Fitting a minibinder to the kinase BtrW

The site on BtrW, a bacterial serine/threonine-protein kinase, posed a problem of mixed chemistry. Its methionines, isoleucines and leucine offered oily surface to cover, but they lay among acids and lysines, whose charges are costly to bury without a partner.

Target sequence: MKELIIDATVENIEKVVEFVDEQLEKLECPMKAQMQIDIAIDELFGNIAHYAYKPEVGSAVVRVEVMENPLAVAVTFIDNGVPYDPLAAKDPDTTLSAEERQIGGLGIYMVKKSMDEISYEYQDGKNILKIRKNI

Starting binder, 65 residues: MSEEQRERARQLFERLIRAFLAREGFPGDDELERFFNALEEVFEEFGPPFFDEIIEEFRREYLGQ

Structure prediction before any mutation:
Amino acid sequence: MKELIIDATVENIEKVVEFVDEQLEKLECPMKAQMQIDIAIDELFGNIAHYAYKPEVGSAVVRVEVMENPLAVAVTFIDNGVPYDPLAAKDPDTTLSAEERQIGGLGIYMVKKSMDEISYEYQDGKNILKIRKNI
Amino acid sequence: MSEEQRERARQLFERLIRAFLAREGFPGDDELERFFNALEEVFEEFGPPFFDEIIEEFRREYLGQ
């Protein structure tokens, strides 16, 4: 569908969000689903920026695909950095009050709860992470 | 809740808002209201109460309420 190749930096998170939001607008994506996807981008692209190439800067590919039956958007993040599975992070202890939970662990937890599908694969020297949200 | 955690949340919301405002056609007040309502809805299930405080800070800034 559409791809963006961009340096994996925290400063570029906004540009990735903008790129994806342009595609979502064309599909008339409900605003709540758009917010959930944007939060996922912030967490997942941010993880690439923090872990994939440190201390160096490398690039990532962000791919947006439209799926049908049901109508959905898939976003794929691809990098050539060190293997890192963000889905292996421990879920926060949900028996704790909201005030006691750590925001970092909460980020990936929210992504896992809000996406209809999320998967990670390391293949051919690439980290490949895909999310899908029905719209 | 540490000041560091609050600042991380503020930065997240600021990035989301800037991306929303960068959309072609600049949102009107009604669209901004829907944006902030959607943001509240997303975080209602998962967020500690300080997310509501931060969302209200940004709502006041952008909608003058």
């Amino acid at each position: 569908m559409k791809e963006l190749i961009i340096d994996a930096t925290v400063e570029n998170i906004e540009k990735v969000v903008e790129f994806v939001d342009e595609q979502l607008e064309k599909l008339e994506c409900p605003m709540k689903a758009q917010m959930q996807i944007d939060i996922a981008i912030d967490e997942l692209f941010g993880n690439i920026a923090h872990y994939a190439y440190k201390p160096e800067v490398g690039s990532a590919v962000v791919r947006v695909e439209v799926m049908e039956n049901p109508l959905a958007v898939a976003v794929t993040f691809i990098d050539n950095g060190v293997p890192y599975d963000p889905l292996a992070a421990k879920d926060p202890d949900t028996t704790l009050s909201a005030e006691e939970r750590q925001i970092g662990g909460l980020g990936i937890y929210m992504v896992k709860k809000s996406m209809d599908e999320i998967s990670y694969e390391y293949q051919d020297g690439k980290n490949i992470l895909k999310i899908r949200k029905n719209i | 809740m540490s000041e560091e955690q609050r600042e991380r949340a503020r930065q997240l919301f600021e990035r989301l808002i800037r991306a929303f405002l960068a959309r072609e056609g600049f949102p009107g007040d009604d669209e901004l209201e829907r944006f902030f309502n959607a943001l509240e809805e997303v975080f209602e299930e998962f967020g500690p109460p300080f997310f509501d405080e931060i969302i209200e800070e940004f709502r006041r800034e952008y909608l003058g309420q």

The binder's first helix faced the target's acidic Glu14, Asp38 and Asp42. Its second crossed target Met31, Met35 and Met110, and its third reached target Ile103 and Leu106. All structures and outcomes here were computed rather than measured, by predicting each complex and scoring its interface. Each trial made swaps in the binder, starting from the best design so far.

Trial 1. Arginine 23 to phenylalanine replaced a salt bridge partner of target Glu25, while phenylalanine 46 to valine removed a ring lying against target Tyr109, Met110 and Lys113. The variant was far inferior by the score. No reliable pose emerged, and either loss could have been responsible.

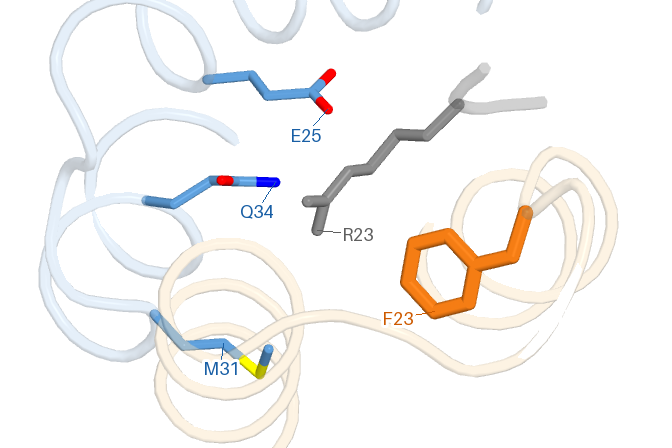
Arginine 23 to phenylalanine, overlaid on the earlier pose, with the old side chain gray, the new one orange and target Glu25, Met31 and Gln34 blue. Here and below, any dashes link polar atoms that lie close in one sampled model; the text counts only contacts that most of the models share.

Trial 2. Leucine 16 to lysine and valine 42 to isoleucine altered residues touching target Asp38 and Gln36, respectively. By the score, this pair was greatly inferior. The binder could not be placed with confidence, so there was no evidence that the lysine paired usefully with the nearby acid.

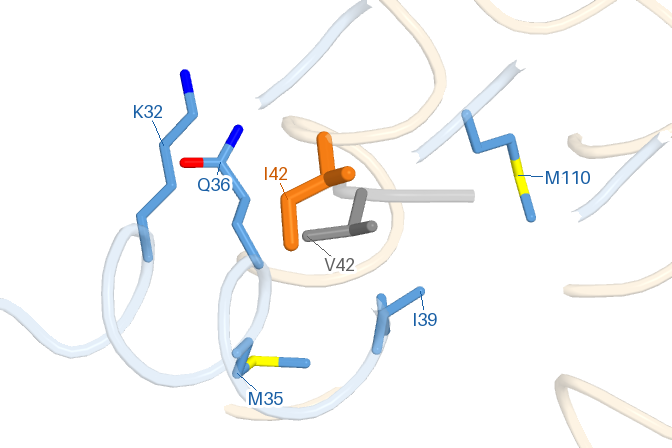
Valine 42 to isoleucine near target Lys32, Met35 and Gln36.

Trial 3. Leucine 16 to lysine, phenylalanine 35 to methionine and phenylalanine 46 to valine changed the contacts with target Asp38, Met35 and the Met110 patch, respectively. The result was far inferior, with no dependable pose. Giving up so much nonpolar bulk at once may have been too costly.

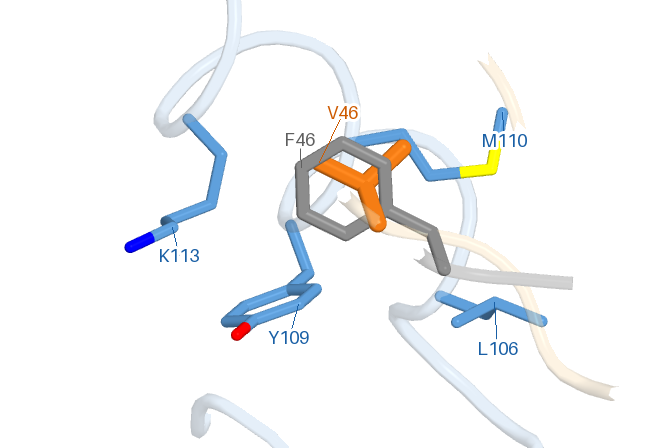
Phenylalanine 46 to valine near target Tyr109, Met110 and Lys113.

Trial 4. In the first helix, phenylalanine 13 to leucine changed a residue with no steady target contact, and leucine 16 to lysine changed the one against target Asp38. The score rated this much inferior. Its placement was uncertain, but suspicion fell on the recurring lysine.

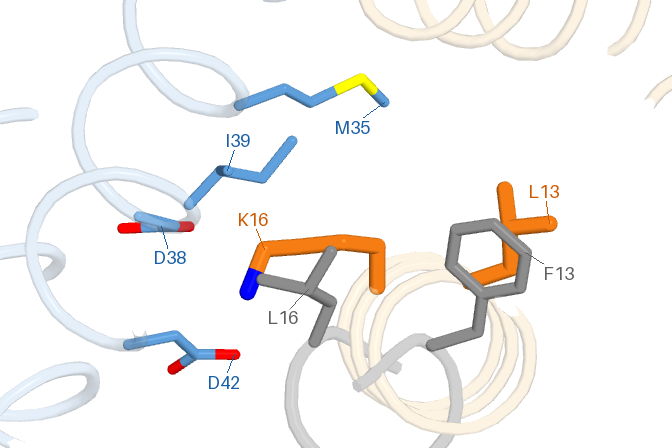
Leucine 16 to lysine and phenylalanine 13 to leucine, with target Asp38, Ile39 and Asp42.

Trial 5. Phenylalanine 20 to leucine trimmed a residue that grazed target Met31, and proline 48 to arginine replaced a loop residue resting on target Ala98. This design was far inferior by the score. Its contacts were unresolved, though a charge may have been unwelcome near target Leu106.

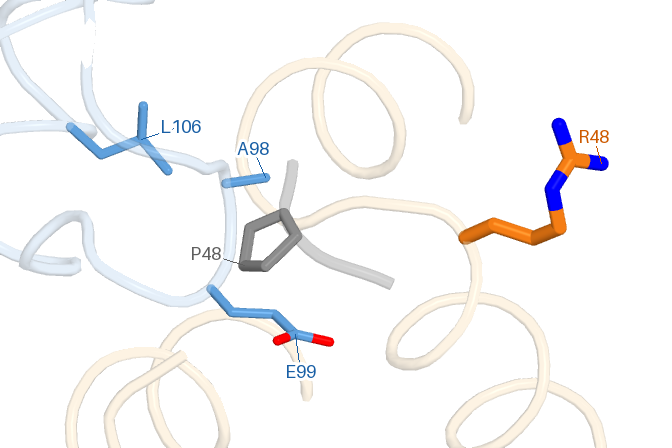
Proline 48 to arginine, overlaid on the earlier pose, with target Ala98, Glu99 and Leu106.

Trial 6. Leucine 12 to histidine changed a residue lying against target Asp42, and glutamate 45 to aspartate shortened one that brushed target Lys113. The variant proved inferior by the score. The binder shifted, its His12 only skimming target Asp42 and Glu43 and its Asp45 finding no steady partner. Looser packing of the first helix, including at target Glu14, was a plausible cause.

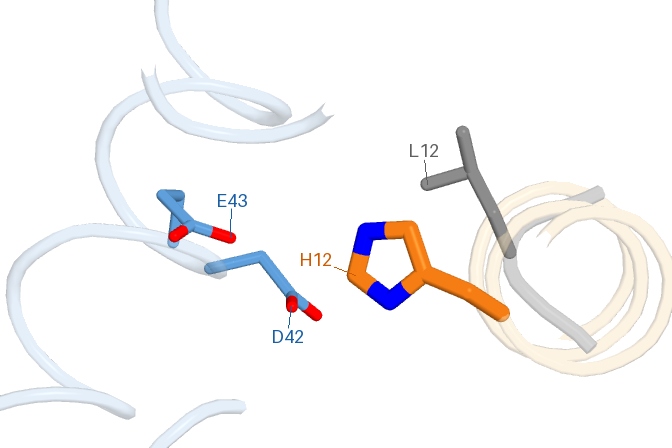
Leucine 12 to histidine near target Asp42 and Glu43, with the old binder overlaid on the new pose.

Trial 7. Arginine 8 to lysine, leucine 16 to lysine and arginine 23 to phenylalanine altered the partners of target Ile103, Asp38 and Glu25, respectively. The combination was inferior by a wide margin and gave no trustworthy pose. A phenyl ring could not replace a salt bridge, which perhaps contributed.

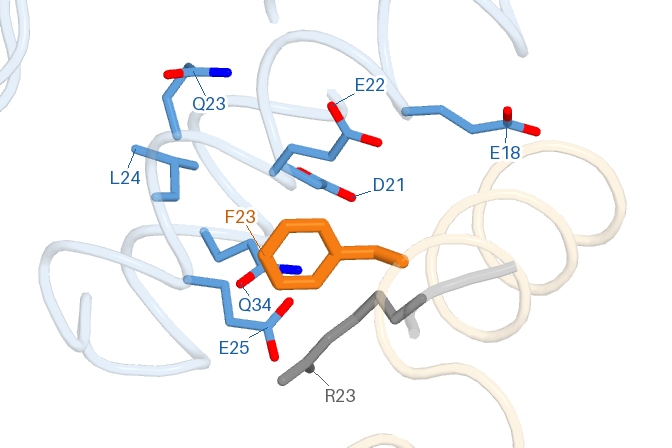
Arginine 23 to phenylalanine, overlaid on the earlier pose, near target Asp21, Glu22 and Glu25.

Trial 8. Leucine 16 to lysine, arginine 23 to phenylalanine and phenylalanine 46 to valine affected contacts with target Asp38, Glu25 and the Met110 patch. By the score, the design was far inferior. No pose was convincing, possibly because widely separated supports had been disturbed together.

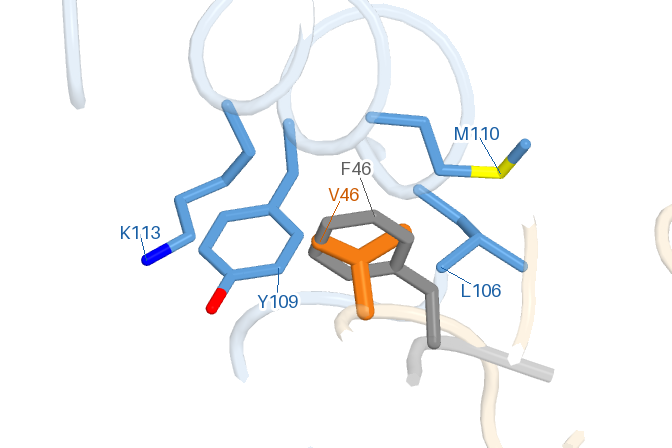
Phenylalanine 46 to valine with target Leu106, Tyr109, Met110 and Lys113.

Trial 9. In the third helix, proline 49 to leucine changed a residue without a steady target partner, and phenylalanine 51 to isoleucine removed a ring touching target Ile103 and Leu106. The pair was inferior by the score. With the pose uncertain, lost ring packing and an altered helix start both remained possible reasons.

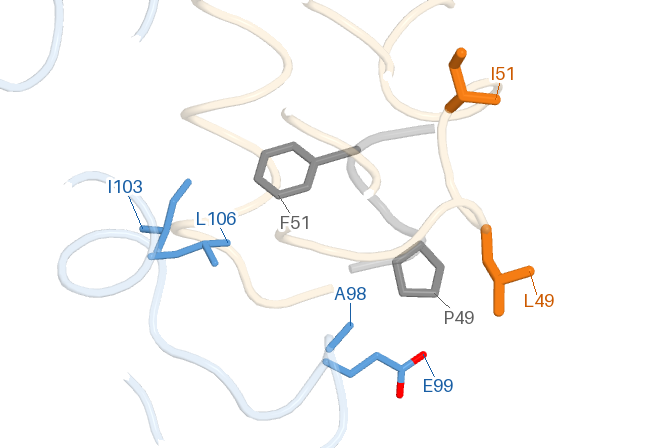
Phenylalanine 51 to isoleucine and proline 49 to leucine, overlaid on the earlier pose, with target Ile103 and Leu106.

Trial 10. Leucine 16 to lysine and valine 42 to isoleucine, at the contacts with target Asp38 and Gln36, were joined by phenylalanine 43 to leucine, at target Ile39 and Met110. The outcome was much inferior. The binder had no reliable placement, leaving the smaller side chain's effect unknown.

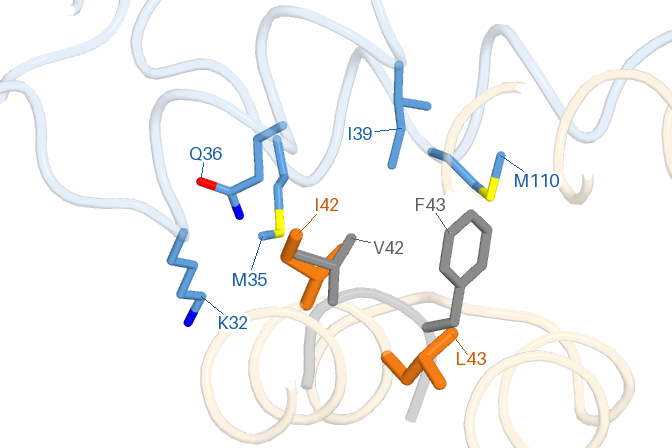
Valine 42 to isoleucine and phenylalanine 43 to leucine near target Gln36, Ile39 and Met110.

Trial 11. Leucine 16 to arginine and phenylalanine 51 to arginine put charges where nonpolar groups had met target Asp38, Ile103 and Leu106. The score judged the variant inferior. In a shifted pose, binder Arg16 formed salt bridges with target Glu14 and Asp42, but binder Arg51 held no steady contact. The new ion pairs apparently did not repay the lost packing.

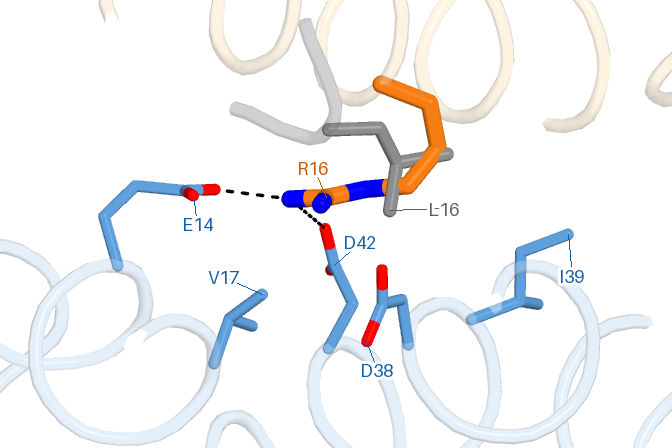
Leucine 16 to arginine among target Glu14, Asp38, Ile39 and Asp42.

Trial 12. Alanine 38 to valine enlarged a residue against target Met31 and Met35, and phenylalanine 43 to tyrosine added a hydroxyl to the ring on target Ile39 and Met110. Proline 49 to leucine, at a position without steady contact, accompanied them. The set was far inferior by the score. No clear pose was available to test whether crowding or a buried hydroxyl was to blame.

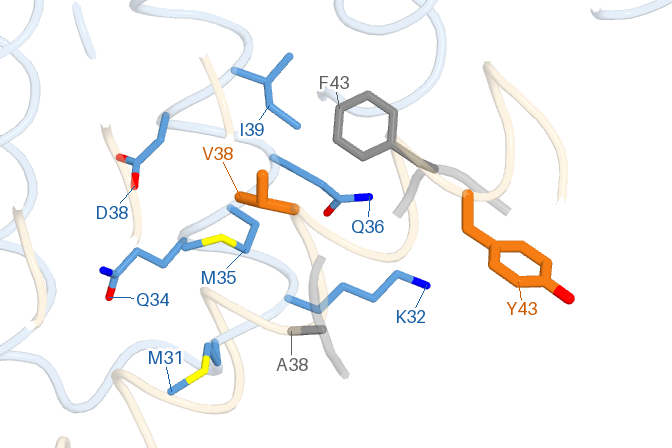
Phenylalanine 43 to tyrosine and alanine 38 to valine, overlaid on the earlier pose, with target Met31, Met35 and Ile39.

Trial 13. Arginine 8 to threonine and phenylalanine 51 to tryptophan changed residues touching target Ile103, the latter also reaching Leu106. The variant was about level by the score and was not kept. Both new side chains met target Ile103, though the tryptophan missed Leu106. Gains and losses elsewhere may have cancelled.

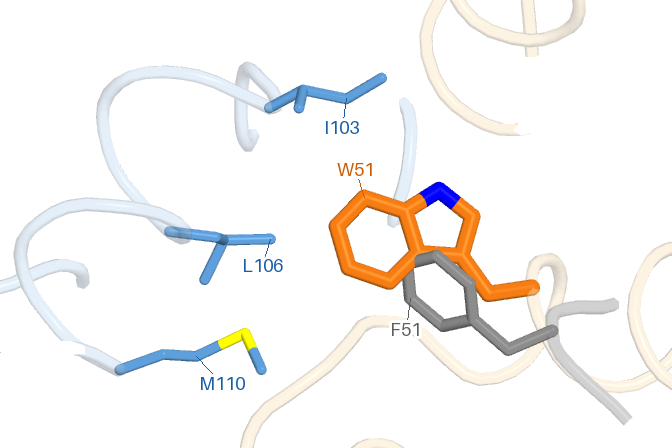
Phenylalanine 51 to tryptophan with target Ile103, Leu106 and Met110.

Trial 14. Leucine 39 to lysine and glutamate 41 to tyrosine replaced the second helix's partners for target Met35 and Lys32, respectively. This design was greatly inferior and could not be confidently positioned. A charge beside the methionine and the loss of an acid beside the target lysine were both plausible liabilities.

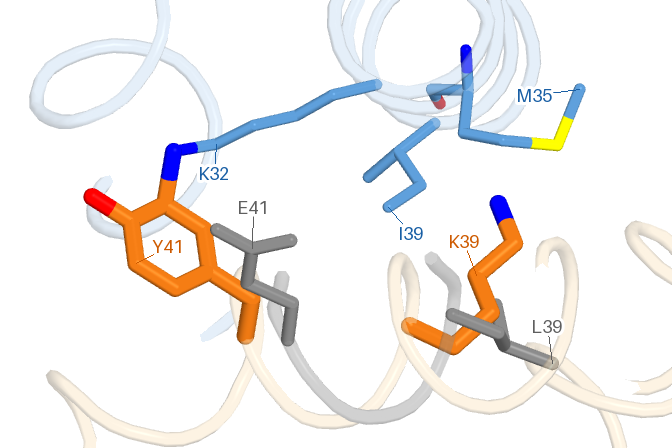
Glutamate 41 to tyrosine and leucine 39 to lysine near target Lys32, Met35 and Ile39.

Trial 15. Leucine 12 to alanine shortened the residue on target Asp42, while phenylalanine 43 to arginine replaced the ring on target Ile39 and Met110. The score marked the pair far inferior. Its geometry stayed uncertain, but arginine was probably a poor match for those oily neighbors.

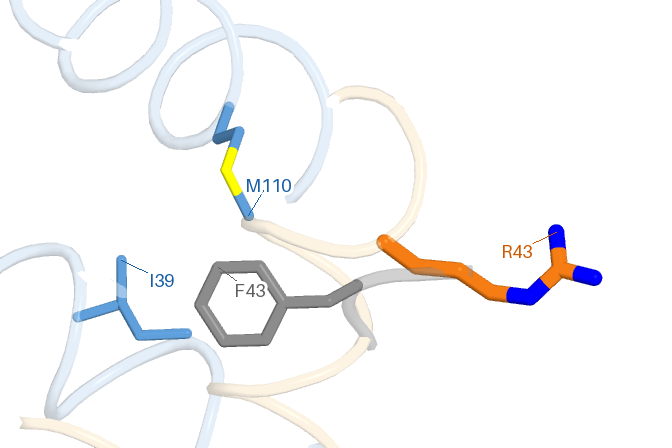
Phenylalanine 43 to arginine, overlaid on the earlier pose, with target Ile39 and Met110.

Trial 16. Valine 42 to isoleucine and proline 48 to leucine, still made on the starting design, enlarged residues touching target Gln36 and Ala98. The variant was far superior by the score, and both swaps were carried forward. Binder Ile42 spanned target Lys32, Met35 and Gln36, binder Leu48 reached target Leu106 and Met110, and binder Glu45 gained a salt bridge to target Lys32. Fuller nonpolar packing probably helped, though neither swap could be credited alone. The result also suggested that isoleucine had not been the main fault in trials 2 and 10.

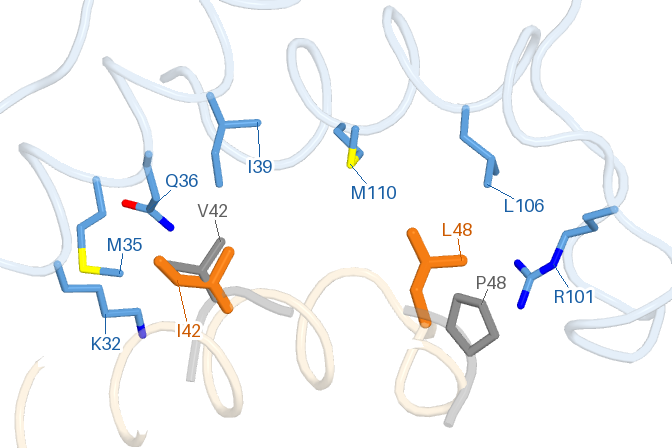
Valine 42 to isoleucine and proline 48 to leucine with target Lys32, Met35, Gln36, Leu106 and Met110.

Trial 17. Arginine 8 to lysine changed the contact with target Ile103, and leucine 16 to lysine that with target Asp38 and Ile39. Phenylalanine 46 to valine removed a ring now touching target Met110, Lys113 and Ser114. The result was far inferior to the best design so far. The pose shifted: binder Lys8 kept its contact and binder Lys16 paired with target Asp42, which lost its packing against binder Leu12. Binder Val46 retained a backbone hydrogen bond to target Tyr109 but packed only against Lys113. Reduced coverage and the cost of stripping water from Lys16 may have outweighed the new salt bridge.

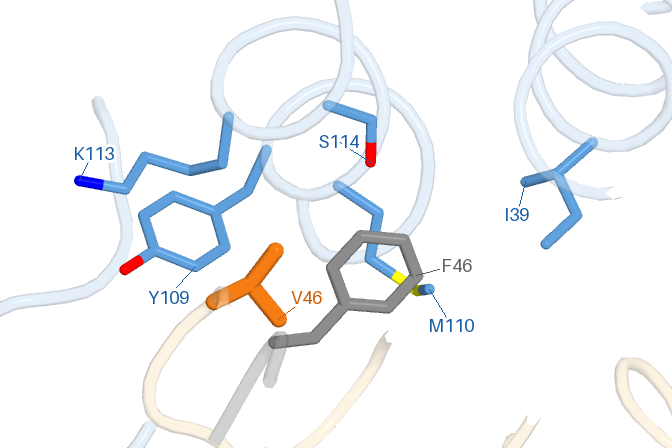
Phenylalanine 46 to valine near target Tyr109, Met110, Lys113 and Ser114.

Trial 18. Arginine 8 to lysine and phenylalanine 35 to methionine altered partners of target Ile103 and Met35, while phenylalanine 26 to proline changed a loop residue with no steady target contact. By the score this was superior, and all three swaps were kept. The binder's Met35 lay against the target's Met31 and Met35, whereas binder Lys8 and Pro26 made no lasting contact. Binder Ala19, Phe20 and Ala22 gained target Val17, Met35 and Glu18, respectively, although some packing elsewhere lapsed. A flexible methionine or a stiffer loop may have let the first helix settle closer.

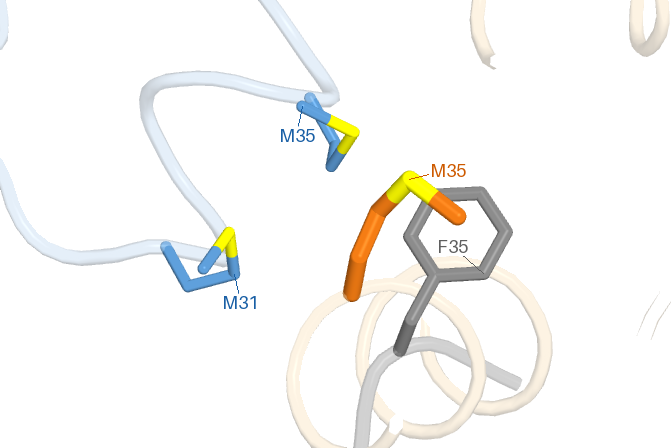
Phenylalanine 35 to methionine beside the target's Met31 and Met35.

Trial 19. Leucine 39 to lysine changed a residue on target Met35, and phenylalanine 46 to isoleucine replaced the ring on target Met110, Lys113 and Ser114. The pair was inferior by the score. Binder Lys39 still touched the methionine, but binder Ile46 no longer reached target Ser114, and packing at target Glu14, Glu18 and Glu25 thinned. A charge on nonpolar surface, the missing ring, or both probably accounted for the decline.

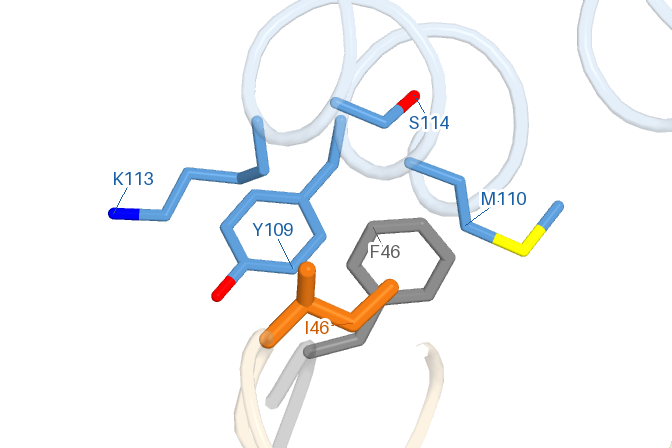
Phenylalanine 46 to isoleucine with target Tyr109, Met110, Lys113 and Ser114.

The best design overall came from trial 18. It combined arginine 8 to lysine, phenylalanine 26 to proline, phenylalanine 35 to methionine, valine 42 to isoleucine and proline 48 to leucine. It was far superior to the start by the score, and its interface was predicted with confidence.

Final sequence: MSEEQREKARQLFERLIRAFLAREGPPGDDELERMFNALEEIFEEFGLPFFDEIIEEFRREYLGQ

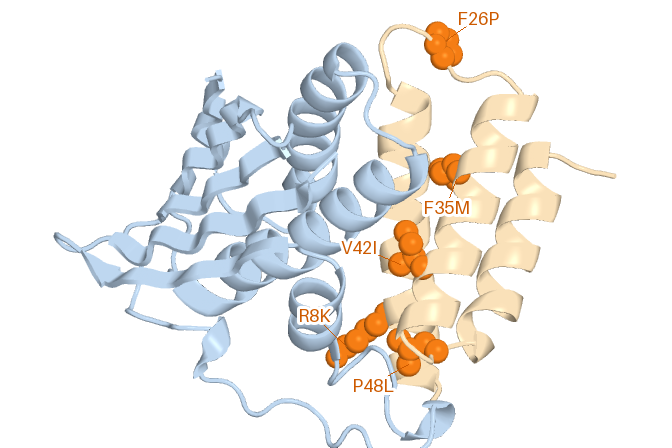
The final complex, with the target pale blue, the binder pale orange and side chains that differ from the start as orange spheres.

The predictions favored a broad nonpolar face along the binder's second helix and the following loop. Binder Met35, Ala38, Leu39 and Ile42 covered the region around target Met31 and Met35. Phenylalanines at binder positions 43 and 46 covered target Ile39 and the Met110 patch, and leucine at 48 reached target Leu106. Complementary charges flanked this face: binder Arg15, Arg18 and Arg23 paired with target Asp42, Glu14 and Glu25, respectively, and binder Glu41 and Glu45 with target Lys32. Leucine remained the favored residue at binder positions 12 and 16, even opposite acids, as did an aromatic ring at 51, while position 8 accepted variation.

The predictions disfavored designs with positive charge at binder positions 16, 39, 43, 48 or 51, a smaller aliphatic residue at 46, or phenylalanine in place of Arg23. Because swaps always came in groups, these preferences were inferences, with the most repeated warning attached to lysine at 16. On this target, modelled salt bridges served best when they accompanied nonpolar packing and did not displace it.